The target was the UPF0102 protein Msil_0293 from Methylocella silvestris.

Target sequence: MRDADDRRAALWQGRMAERAAILALRLKRYAILERGYRIHGGEIDIIARRGDTIAFVEVKARPTMDGALQSITPQKRRRICRAARVWLASHPYAAAMTLRGDAVFVAPWRWPHHVAAAVELDFG

Starting nanobody, numbered sequentially rather than by an antibody scheme: EVQLVESGGGLVQPGRSLTLSCAASGFSVSGSAAGWYRQAPGKQRELVAAIRGSRTRYADSVKGRFTISRDNAKNSIYLQMNSLRPEDTALYYCAASRYDSPETYWGQGTQVTVSS

A model of the two together, with the target as the first chain:
């Protein structure tokens, strides 16, 4: 097994899942504010806005849409919240808006499944 | 030209109160989101309090002690800081954005120092 080729394929799949999630969000009239937002100790795949709502979105790639959707782990929730706090500190227009943690599930040959409020946010 | 001018900072003893003021010109605070942010030496800037319409949000560390308010007639935003603690020592900034724009205007900051 070639580790570089496997890593390259995984990066390609992640980029495709992100693009599909972004398309689905844009069709729901979300404006995409950030992609791949990373800080020390946290990350958010997509930050999007619609009206008075900011959605901090986790993209989850799946082999199929069959079966139960995975919940977001407590560790991932903490990383999302940490990144969200840093983002909000530099975007005052959003600080008192409605803030929501979402997931978008992506599988081959299926339309992305957007689940609003899939992540409980805690801003400290 | 849009300007935000903070005032009211200073040196105070723990347990005392201060009121910070942010006078806005070049836009109306009634149609904006506004907030107070602070940055202590060696730390990242953090949200202290925000106001948008009737909605407010506070950092947990200041809830119950600090109150943000808006006076549309004076085109100003205020931060009432009660029961001040040494950890509240920081440079405090006012920031604002119009509701329909992500463009953010920042003040230059006013220093608050809480020390014996």
């Amino acid at each position: 097994m070639r580790d570089a080729d496997d890593r390259r394929a995984a990066l390609w799949q992640g980029r495709m899942a992100e693009r599909a999630a972004i398309l689905a969000l844009r069709l729901k009239r979300y404006a995409i504010l950030e992609r791949g937002y990373r800080i020390h100790g946290g990350e958010i795949d997509i930050i999007a806005r619609r009206g008075d709502t900011i959605a901090f979105v986790e993209v989850k790639a799946r082999p199929t849409m069959d079966g139960a959707l995975q919940s977001i782990t407590p560790q991932k929730r903490r990383r999302i919240c940490r990144a969200a706090r840093v983002w909000l500190a530099s975007h005052p227009y959003a600080a008192a808006m409605t803030l929501r943690g979402d997931a978008v599930f992506v599988a081959p040959w299926r339309w992305p499944h957007h689940v609003a409020a899939a992540v409980e946010l805690d801003f400290g | 030209e849009v300007q935000l001018v903070e005032s009211g900072g200073g040196l105070v003893q723990p347990g005392r109160s201060l009121t910070l003021s942010c006078a806005a010109s070049g836009f109306s605070v009634s149609g904006s989101a506004a907030g107070w942010y602070r940055q202590a030496p060696g730390k990242q800037r953090e949200l202290v309090a925000a106001i948008r319409g009737s909605r407010t949000r506070y950092a947990d560390s200041v809830k119950g002690r600090f109150t943000i308010s808006r006076d549309n007639a004076k085109n100003s935003i205020y931060l009432q800081m009660n029961s001040l603690r040494p950890e509240d020592t920081a440079l405090y900034y006012c920031a604002a954005s119009r509701y329909d724009s992500p463009e953010t205007y920042w003040g230059q900051g006013t220093q608050v120092t809480v020390s014996s």

All structures and binding effects described here were computed; none were measured.

## Step 1: Position 102

The first swap put valine in place of Pro102, a residue of the binder's CDR3 loop that rested against the target's Tyr93. Checked in silico, it looked like an upgrade, and the variant became the working design.

Valine kept the contact with Tyr93, while the binder's Arg52 lost its packing against the target's Ala96. These contacts did not explain the gain. Proline restricts the backbone, so removing it may have let the loop settle more comfortably.

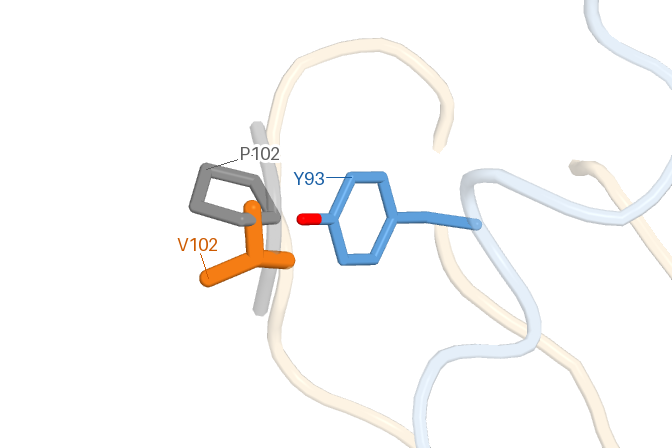
Valine (new, orange) in place of Pro102 (old, gray), beside the target's Tyr93 (blue). Here and below, any dashes link polar atoms that lie close in one sampled model; the text goes by what most predictions agree on, which may be fewer bonds.

## Step 2: Positions 50 and 102

Serine went in place of Ala50 in CDR2, and leucine in place of Val102. The old residues lay against the target's Ala95 and Tyr93, respectively. There was reason to expect that the pair made binding much weaker, and neither swap was kept.

The variant could not be placed reliably on the target. Serine may have put a hydroxyl in a snug, nonpolar spot, or leucine may have fitted poorly, but the effects could not be separated.

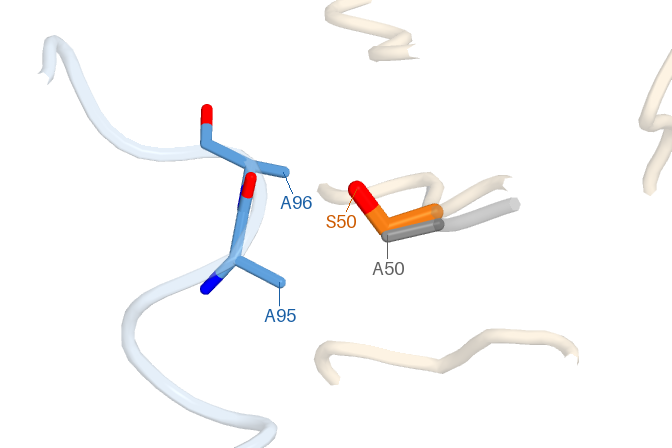
Serine in place of Ala50, with the target's Ala95 and Ala96.

## Step 3: Position 55

Lysine was tried in place of Arg55 in CDR2. The arginine formed a salt bridge with the target's Asp52 and hydrogen bonds to its Thr98 and the backbone of its Ala96. Predicted binding stayed about where it was, and the working design kept arginine.

Lysine preserved the positive charge and the salt bridge but gave up the hydrogen bonds, which suggested that those bonds added little.

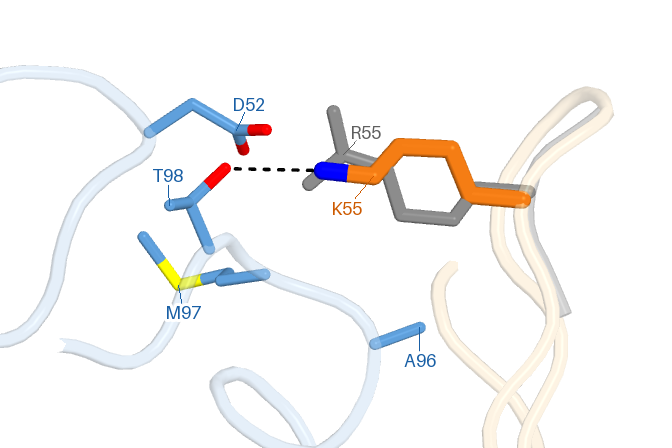
Lysine in place of Arg55, with the target's Asp52, Ala96, Met97 and Thr98.

## Step 4: Position 104

This step put phenylalanine in place of Thr104, a CDR3 residue that leaned on the target's Pro92. The prediction marked it as probably a worse binder, so threonine stayed.

Phenylalanine still met Pro92 but found no new partner. Aromatic rings often stack well on proline, yet here the extra bulk was perhaps harder to accommodate than the contact was worth.

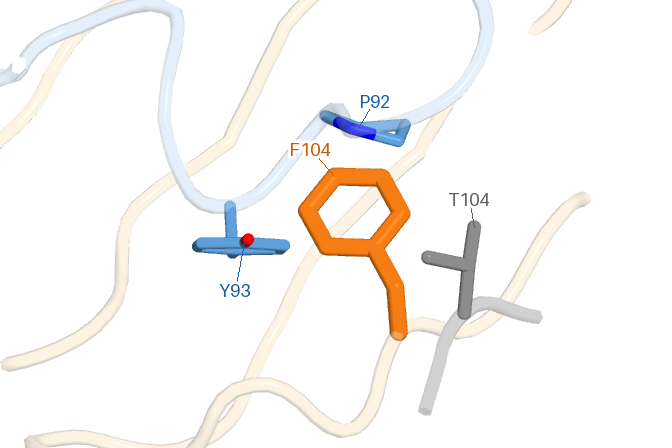
Phenylalanine in place of Thr104, near the target's Pro92 and Tyr93.

## Step 5: Position 52

Phenylalanine went in place of Arg52 in CDR2. This arginine made a salt bridge with the target's Asp52 while lying near a like charge, the target's Arg49. Tested computationally, the swap looked like a severe downgrade and was set aside.

No dependable model of the complex emerged. Any relief from repulsion by Arg49 was apparently outweighed by losing the salt bridge or by introducing a rigid ring.

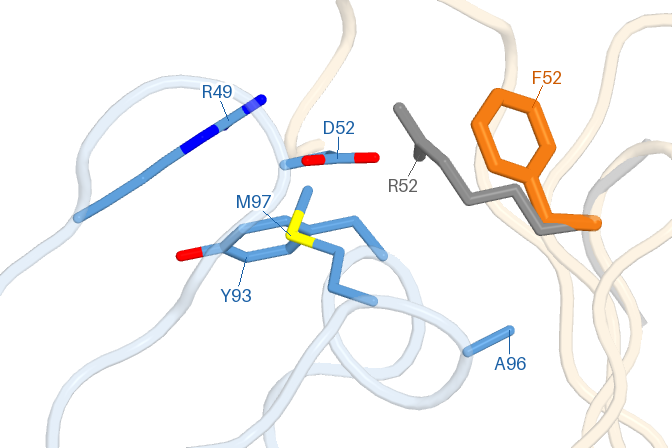
Phenylalanine in place of Arg52, among the target's Arg49, Asp52, Ala96 and Met97.

## Step 6: Position 55

Next came threonine in place of Arg55, the binder residue that bonded with the target's Asp52, Ala96 and Thr98. There was reason to expect binding that was neither stronger nor weaker, and the working design was unchanged.

The short, neutral threonine only grazed Ala96, so even the salt bridge seemed dispensable here. Polar contacts can contribute little overall, because the groups involved must give up favorable interactions with water to form them.

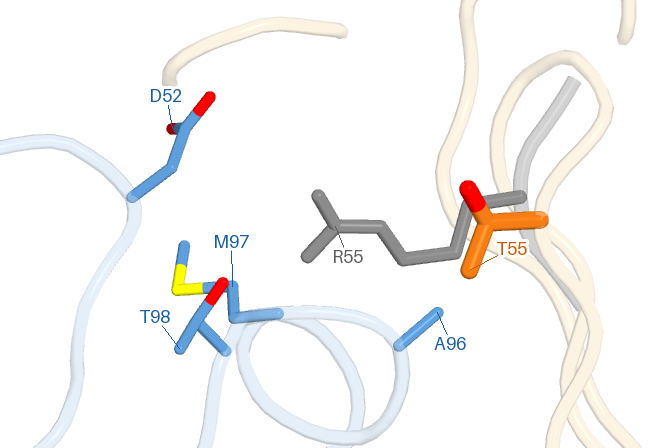
Threonine in place of Arg55, with the target's Asp52, Ala96 and Thr98.

## Step 7: Position 104

Tryptophan was put in place of Thr104, whose partner on the target was Pro92. What happened to predicted binding was that it fell sharply, and the swap was dropped.

Tryptophan spread across the target's His91, Pro92 and Tyr93, so the contact had actually broadened. Taken with the phenylalanine result, this suggested that large rings crowded the site or disturbed the way CDR3 sat against it.

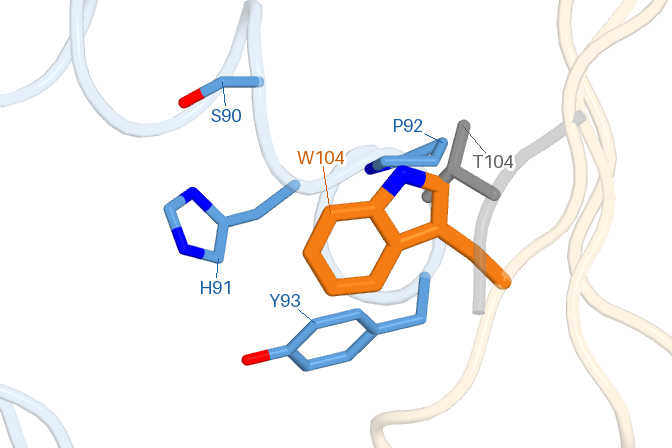
Tryptophan in place of Thr104, alongside the target's Ser90, His91, Pro92 and Tyr93.

## Step 8: Positions 51 and 52

This step combined tyrosine in place of Ile51 with asparagine in place of Arg52. The isoleucine only brushed the target's Ala96, while the arginine paired with the target's Asp52. The computed verdict was probably a much worse binder, and both swaps were discarded.

The binding arrangement was left uncertain. Asparagine is polar, but it is short and uncharged and cannot form a salt bridge. That was a plausible cause, although the tyrosine may also have contributed.

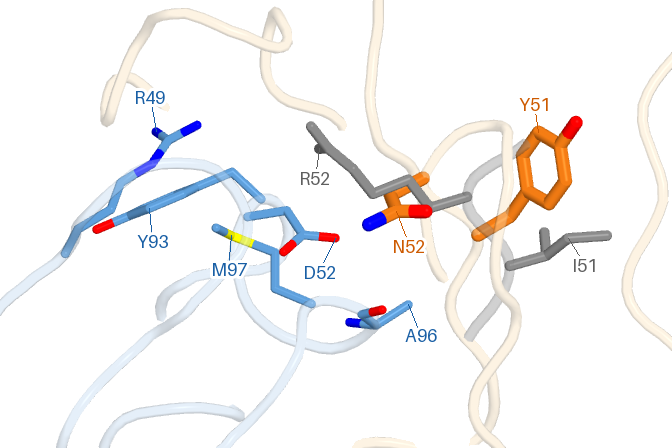
Tyrosine in place of Ile51 and asparagine in place of Arg52, with the target's Arg49, Asp52 and Ala96.

## Step 9: Positions 33 and 95

Phenylalanine went in place of Ala33 in CDR1, and isoleucine in place of the binder's Ala95 in CDR3. The first alanine lightly touched the target's Pro92 and Tyr93, and the second sat against that same proline. Checked in silico, the pair looked like a major downgrade and was not retained.

The modelling found no convincing placement. Both swaps enlarged very small side chains facing the same stretch of target helix, so either could have held the surfaces apart.

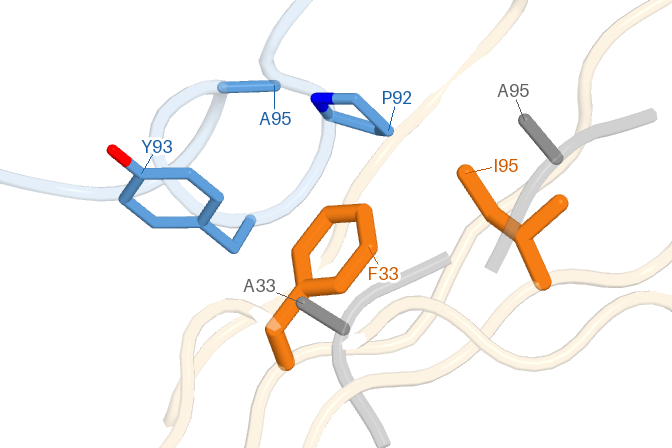
Phenylalanine in place of Ala33 and isoleucine in place of the binder's Ala95, with the target's Pro92, Tyr93 and Ala95.

## Step 10: Position 52

Alanine was tried in place of Arg52, trimming away the side chain that reached the target's Asp52 and lay near its Arg49. There was reason to expect far weaker binding, so arginine remained.

The complex could not be modelled with confidence. Because alanine adds no bulk, crowding was an unlikely cause. The shared result with small and large replacements pointed to a need for the arginine itself, probably for its charge and reach.

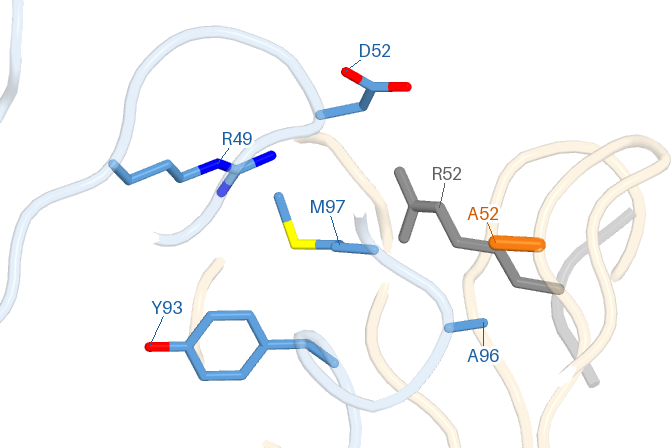
Alanine in place of Arg52, with the target's Arg49, Asp52, Ala96 and Met97.

## Step 11: Positions 50 and 51

The swaps were leucine in place of Ala50, which nestled against the target's Ala95, and tyrosine in place of Ile51, which skimmed the target's Ala96. With these changes, predicted binding went down steeply, and neither was carried forward.

There was no trustworthy structure to inspect. Leucine is nonpolar like alanine but may have been too large for the space. Tyrosine at position 51 had again come with another swap, so its own effect remained unknown.

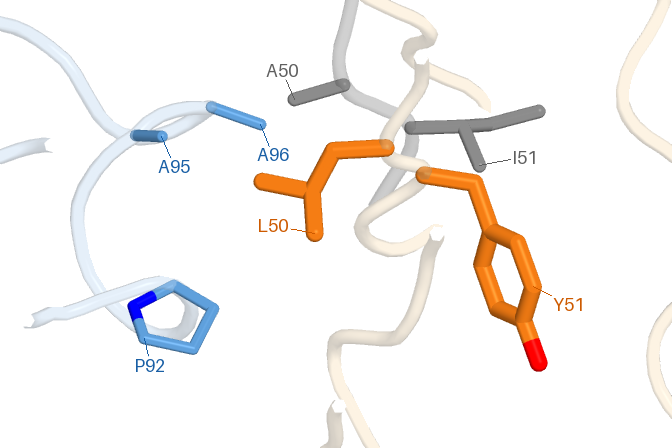
Leucine in place of Ala50 and tyrosine in place of Ile51, near the target's Pro92, Ala95 and Ala96.

## Step 12: Position 95

Tryptophan went in place of the binder's Ala95, which contacted the target's Pro92. The prediction pointed to a probably much poorer binder, and alanine was kept.

Tryptophan touched the target's Pro92 and Ala95. Elsewhere, the binder's Tyr37 gained a hydrogen bond to the backbone of the target's Leu88, and the binder's Arg52 and Arg55 came to rest on the target's Ala96. Arg55 also lost its salt bridge, although step 6 had suggested that this alone cost little. Such scattered changes hinted that the large ring had pushed the interface into a less favorable fit.

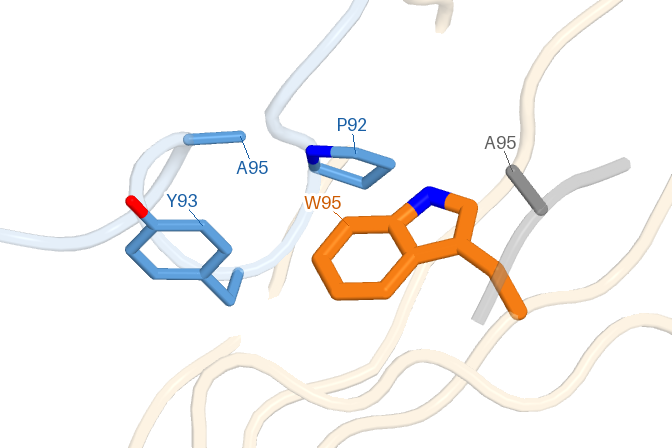
Tryptophan in place of the binder's Ala95, with the target's Pro92, Tyr93 and Ala95.

## Step 13: Positions 50 and 57

This step paired tryptophan in place of Ala50 with tyrosine in place of Arg57, both in CDR2. The alanine touched the target's Ala95. The arginine hydrogen-bonded to the target's backbone at Ala95 and Met97 and lay against its Leu99. Examined computationally, the pair looked like a large downgrade and was rejected.

No reliable binding orientation was found. Tryptophan may have overfilled a tight space, and tyrosine could hardly have reproduced arginine's hold on the backbone. Either might have been enough.

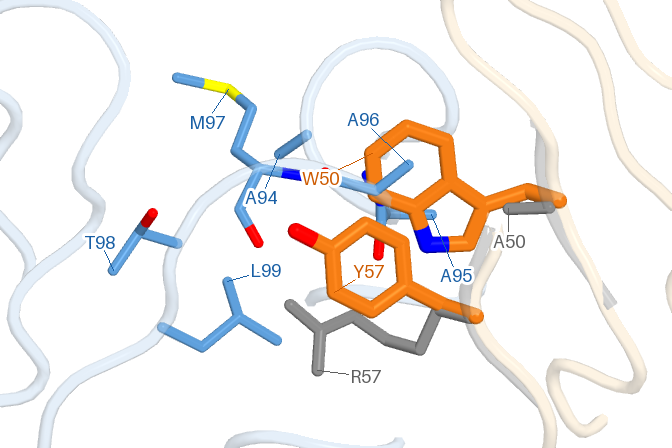
Tryptophan in place of Ala50 and tyrosine in place of Arg57, laid onto the earlier design's pose beside the target's Ala95, Met97 and Leu99.

## Step 14: Positions 33 and 104

Serine went in place of both Ala33 and Thr104. The alanine made only glancing contact with the target's Pro92 and Tyr93, and the threonine rested on Pro92. There was reason to expect that the pair made binding stronger, and both serines joined Val102 in the working design.

Ser33 now sat against the target's Tyr93, and Ser104 kept the Pro92 contact. The binder's Arg52 gained packing against the target's Ala96, as did its Arg55 against the target's Met97. Small side chains may have allowed closer seating, though neither swap could be credited alone.

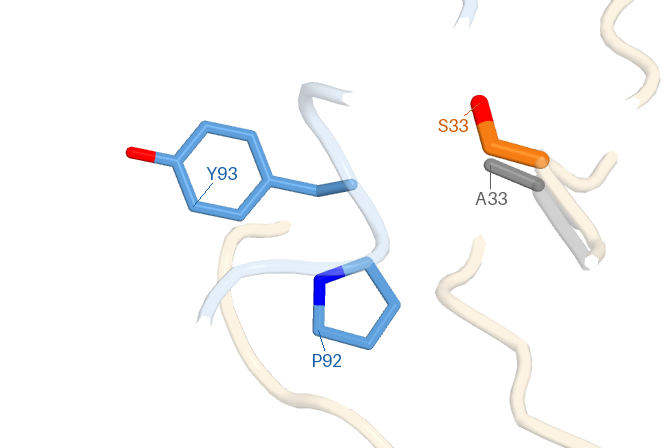
Serine in place of Ala33, beside the target's Pro92 and Tyr93.

## Step 15: Positions 52 and 57

Proline was put in place of Arg52, and serine in place of Arg57. The first arginine paired with the target's Asp52 and lay across its Ala96 and Met97. The second held the target's backbone at Ala95 and Met97 and touched its Leu99. Predicted binding dropped a long way, so both arginines stayed.

The modelling did not settle on a credible complex. Neither replacement had arginine's length or charge, and proline may also have distorted CDR2. Since losing Arg52 alone had been so costly, this step said little about Arg57.

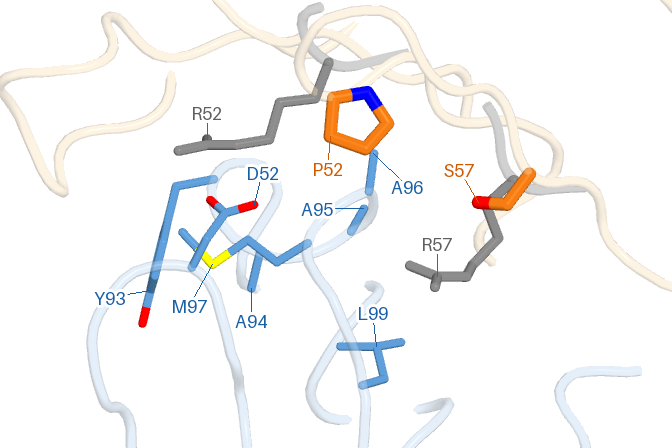
Proline in place of Arg52 and serine in place of Arg57, laid onto the earlier design's pose with the target's Asp52, Ala95, Met97 and Leu99.

## Step 16: Position 50

Glutamate went in place of Ala50, which now fitted against the target's Ala95 and Ala96. The computed assessment was probably a far worse binder, and the swap was left behind.

The variant's position on the target could not be established. This swap isolated position 50, and the likely explanation was that a close contact between alanines offered neither room for a longer side chain nor a partner for its charge.

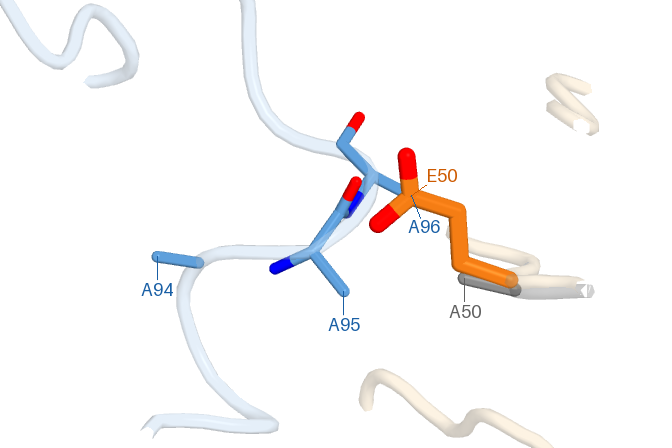
Glutamate in place of Ala50, laid onto the earlier design's pose next to the target's Ala94, Ala95 and Ala96.

## Step 17: Position 102

Glutamate was tried in place of Val102, which lay against the target's Tyr93. Checked in silico, the swap looked like a wash, and valine stayed.

Glutamate kept the Tyr93 contact and formed a salt bridge with the target's Arg49. The binder's Ser33 also gained a hydrogen bond to the Tyr93 backbone, and its Arg52 gained packing against the target's Asp52. The cost of drawing a charged group out of water may have cancelled these additions.

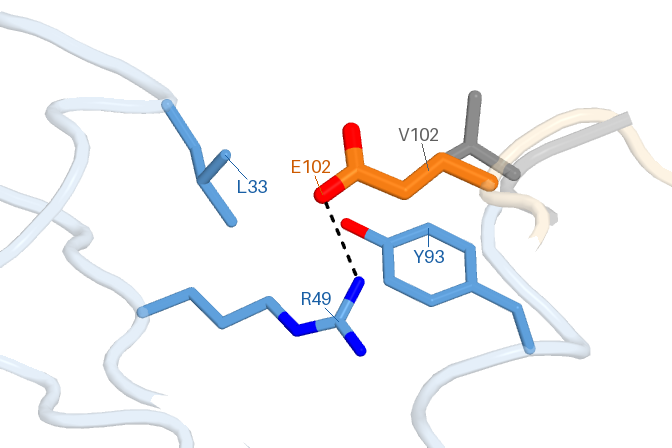
Glutamate in place of Val102, with the target's Leu33, Arg49 and Tyr93.

## Step 18: Position 59

Arginine went in place of Ala59, a CDR2 residue that scarcely reached the target's Phe123. There was reason to expect stronger binding, and the swap entered the working design.

Arg59 reached the target's terminal Gly124, despite approaching the like charge of the target's Arg85. The binder's Arg57 gained packing against Phe123, and its Asp60 and Ser33 gained hydrogen bonds to the target's backbone at Phe123 and Tyr93, respectively. A better hold on the target's tail probably outweighed the repulsion.

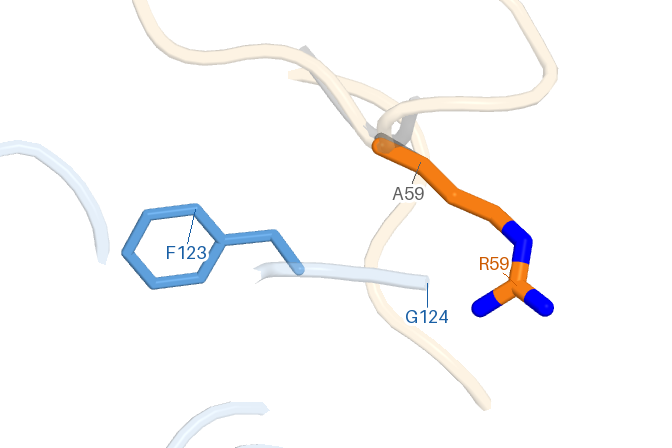
Arginine in place of Ala59, beside the target's Phe123 and Gly124.

## Step 19: Position 102

Tyrosine was put in place of Val102, again changing a neighbor of the target's Tyr93. Predicted binding essentially stayed put, and the working design kept valine.

Tyrosine touched the target's Leu33 and Tyr93 and hydrogen-bonded to its Arg49, while the binder's Arg59 was no longer close to the target's Arg85. The contacts did not explain the lack of gain. The similar results for valine, glutamate and tyrosine fitted the idea that the benefit in step 1 had come from removing proline.

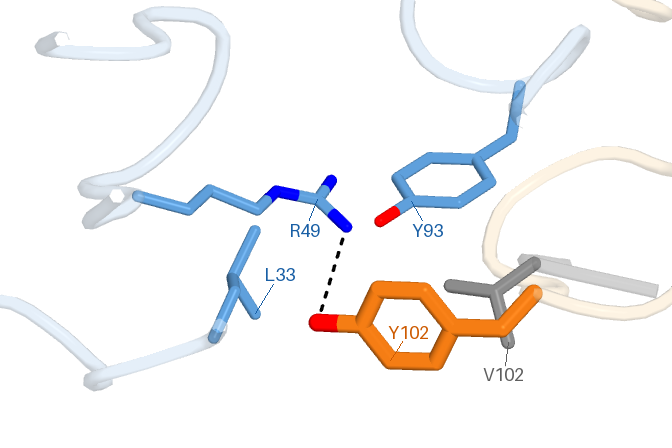
Tyrosine in place of Val102, with the target's Leu33, Arg49 and Tyr93.

## The resulting design

The best design overall carried serine in place of Ala33, arginine in place of Ala59, valine in place of Pro102 and serine in place of Thr104. It was predicted to be a far better binder than the starting nanobody, and its interface was modelled with confidence.

Final sequence: EVQLVESGGGLVQPGRSLTLSCAASGFSVSGSSAGWYRQAPGKQRELVAAIRGSRTRYRDSVKGRFTISRDNAKNSIYLQMNSLRPEDTALYYCAASRYDSVESYWGQGTQVTVSS

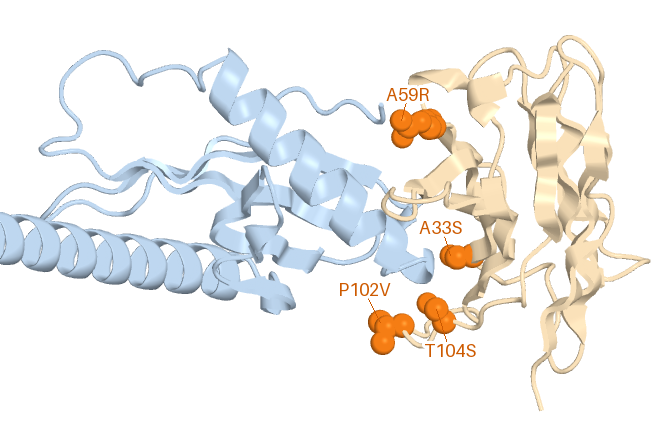
The whole final complex, with the target in pale blue, the binder in pale orange and the side chains that differ from the start as orange spheres.

Against the target's stretch from Pro92 to Ala96, the predictions favored small binder side chains: alanine at 50 and 95, and serines at 33 and 104, which were tested only as a pair. The binder's Tyr37, Leu47, Ser97 and Trp106 completed this surface but were never varied.

In CDR2, the predictions most clearly favored keeping Arg52, with its salt bridge to the target's Asp52, and adding Arg59 to reach the target's tail. Arg57 also looked worth keeping for its bonds to the target's backbone, although it was never changed alone. Binder position 55 was more forgiving, accepting lysine or threonine, and position 102 did about equally well with valine, glutamate or tyrosine against the target's Tyr93.

The predictions argued against aromatic rings at binder position 104, tryptophan at 95, glutamate and probably other enlargements at 50, proline at 102, and every tested replacement of Arg52. Overall, they favored a close fit of small residues supported by well-placed arginines, and extra contacts did not make up for disturbing that fit.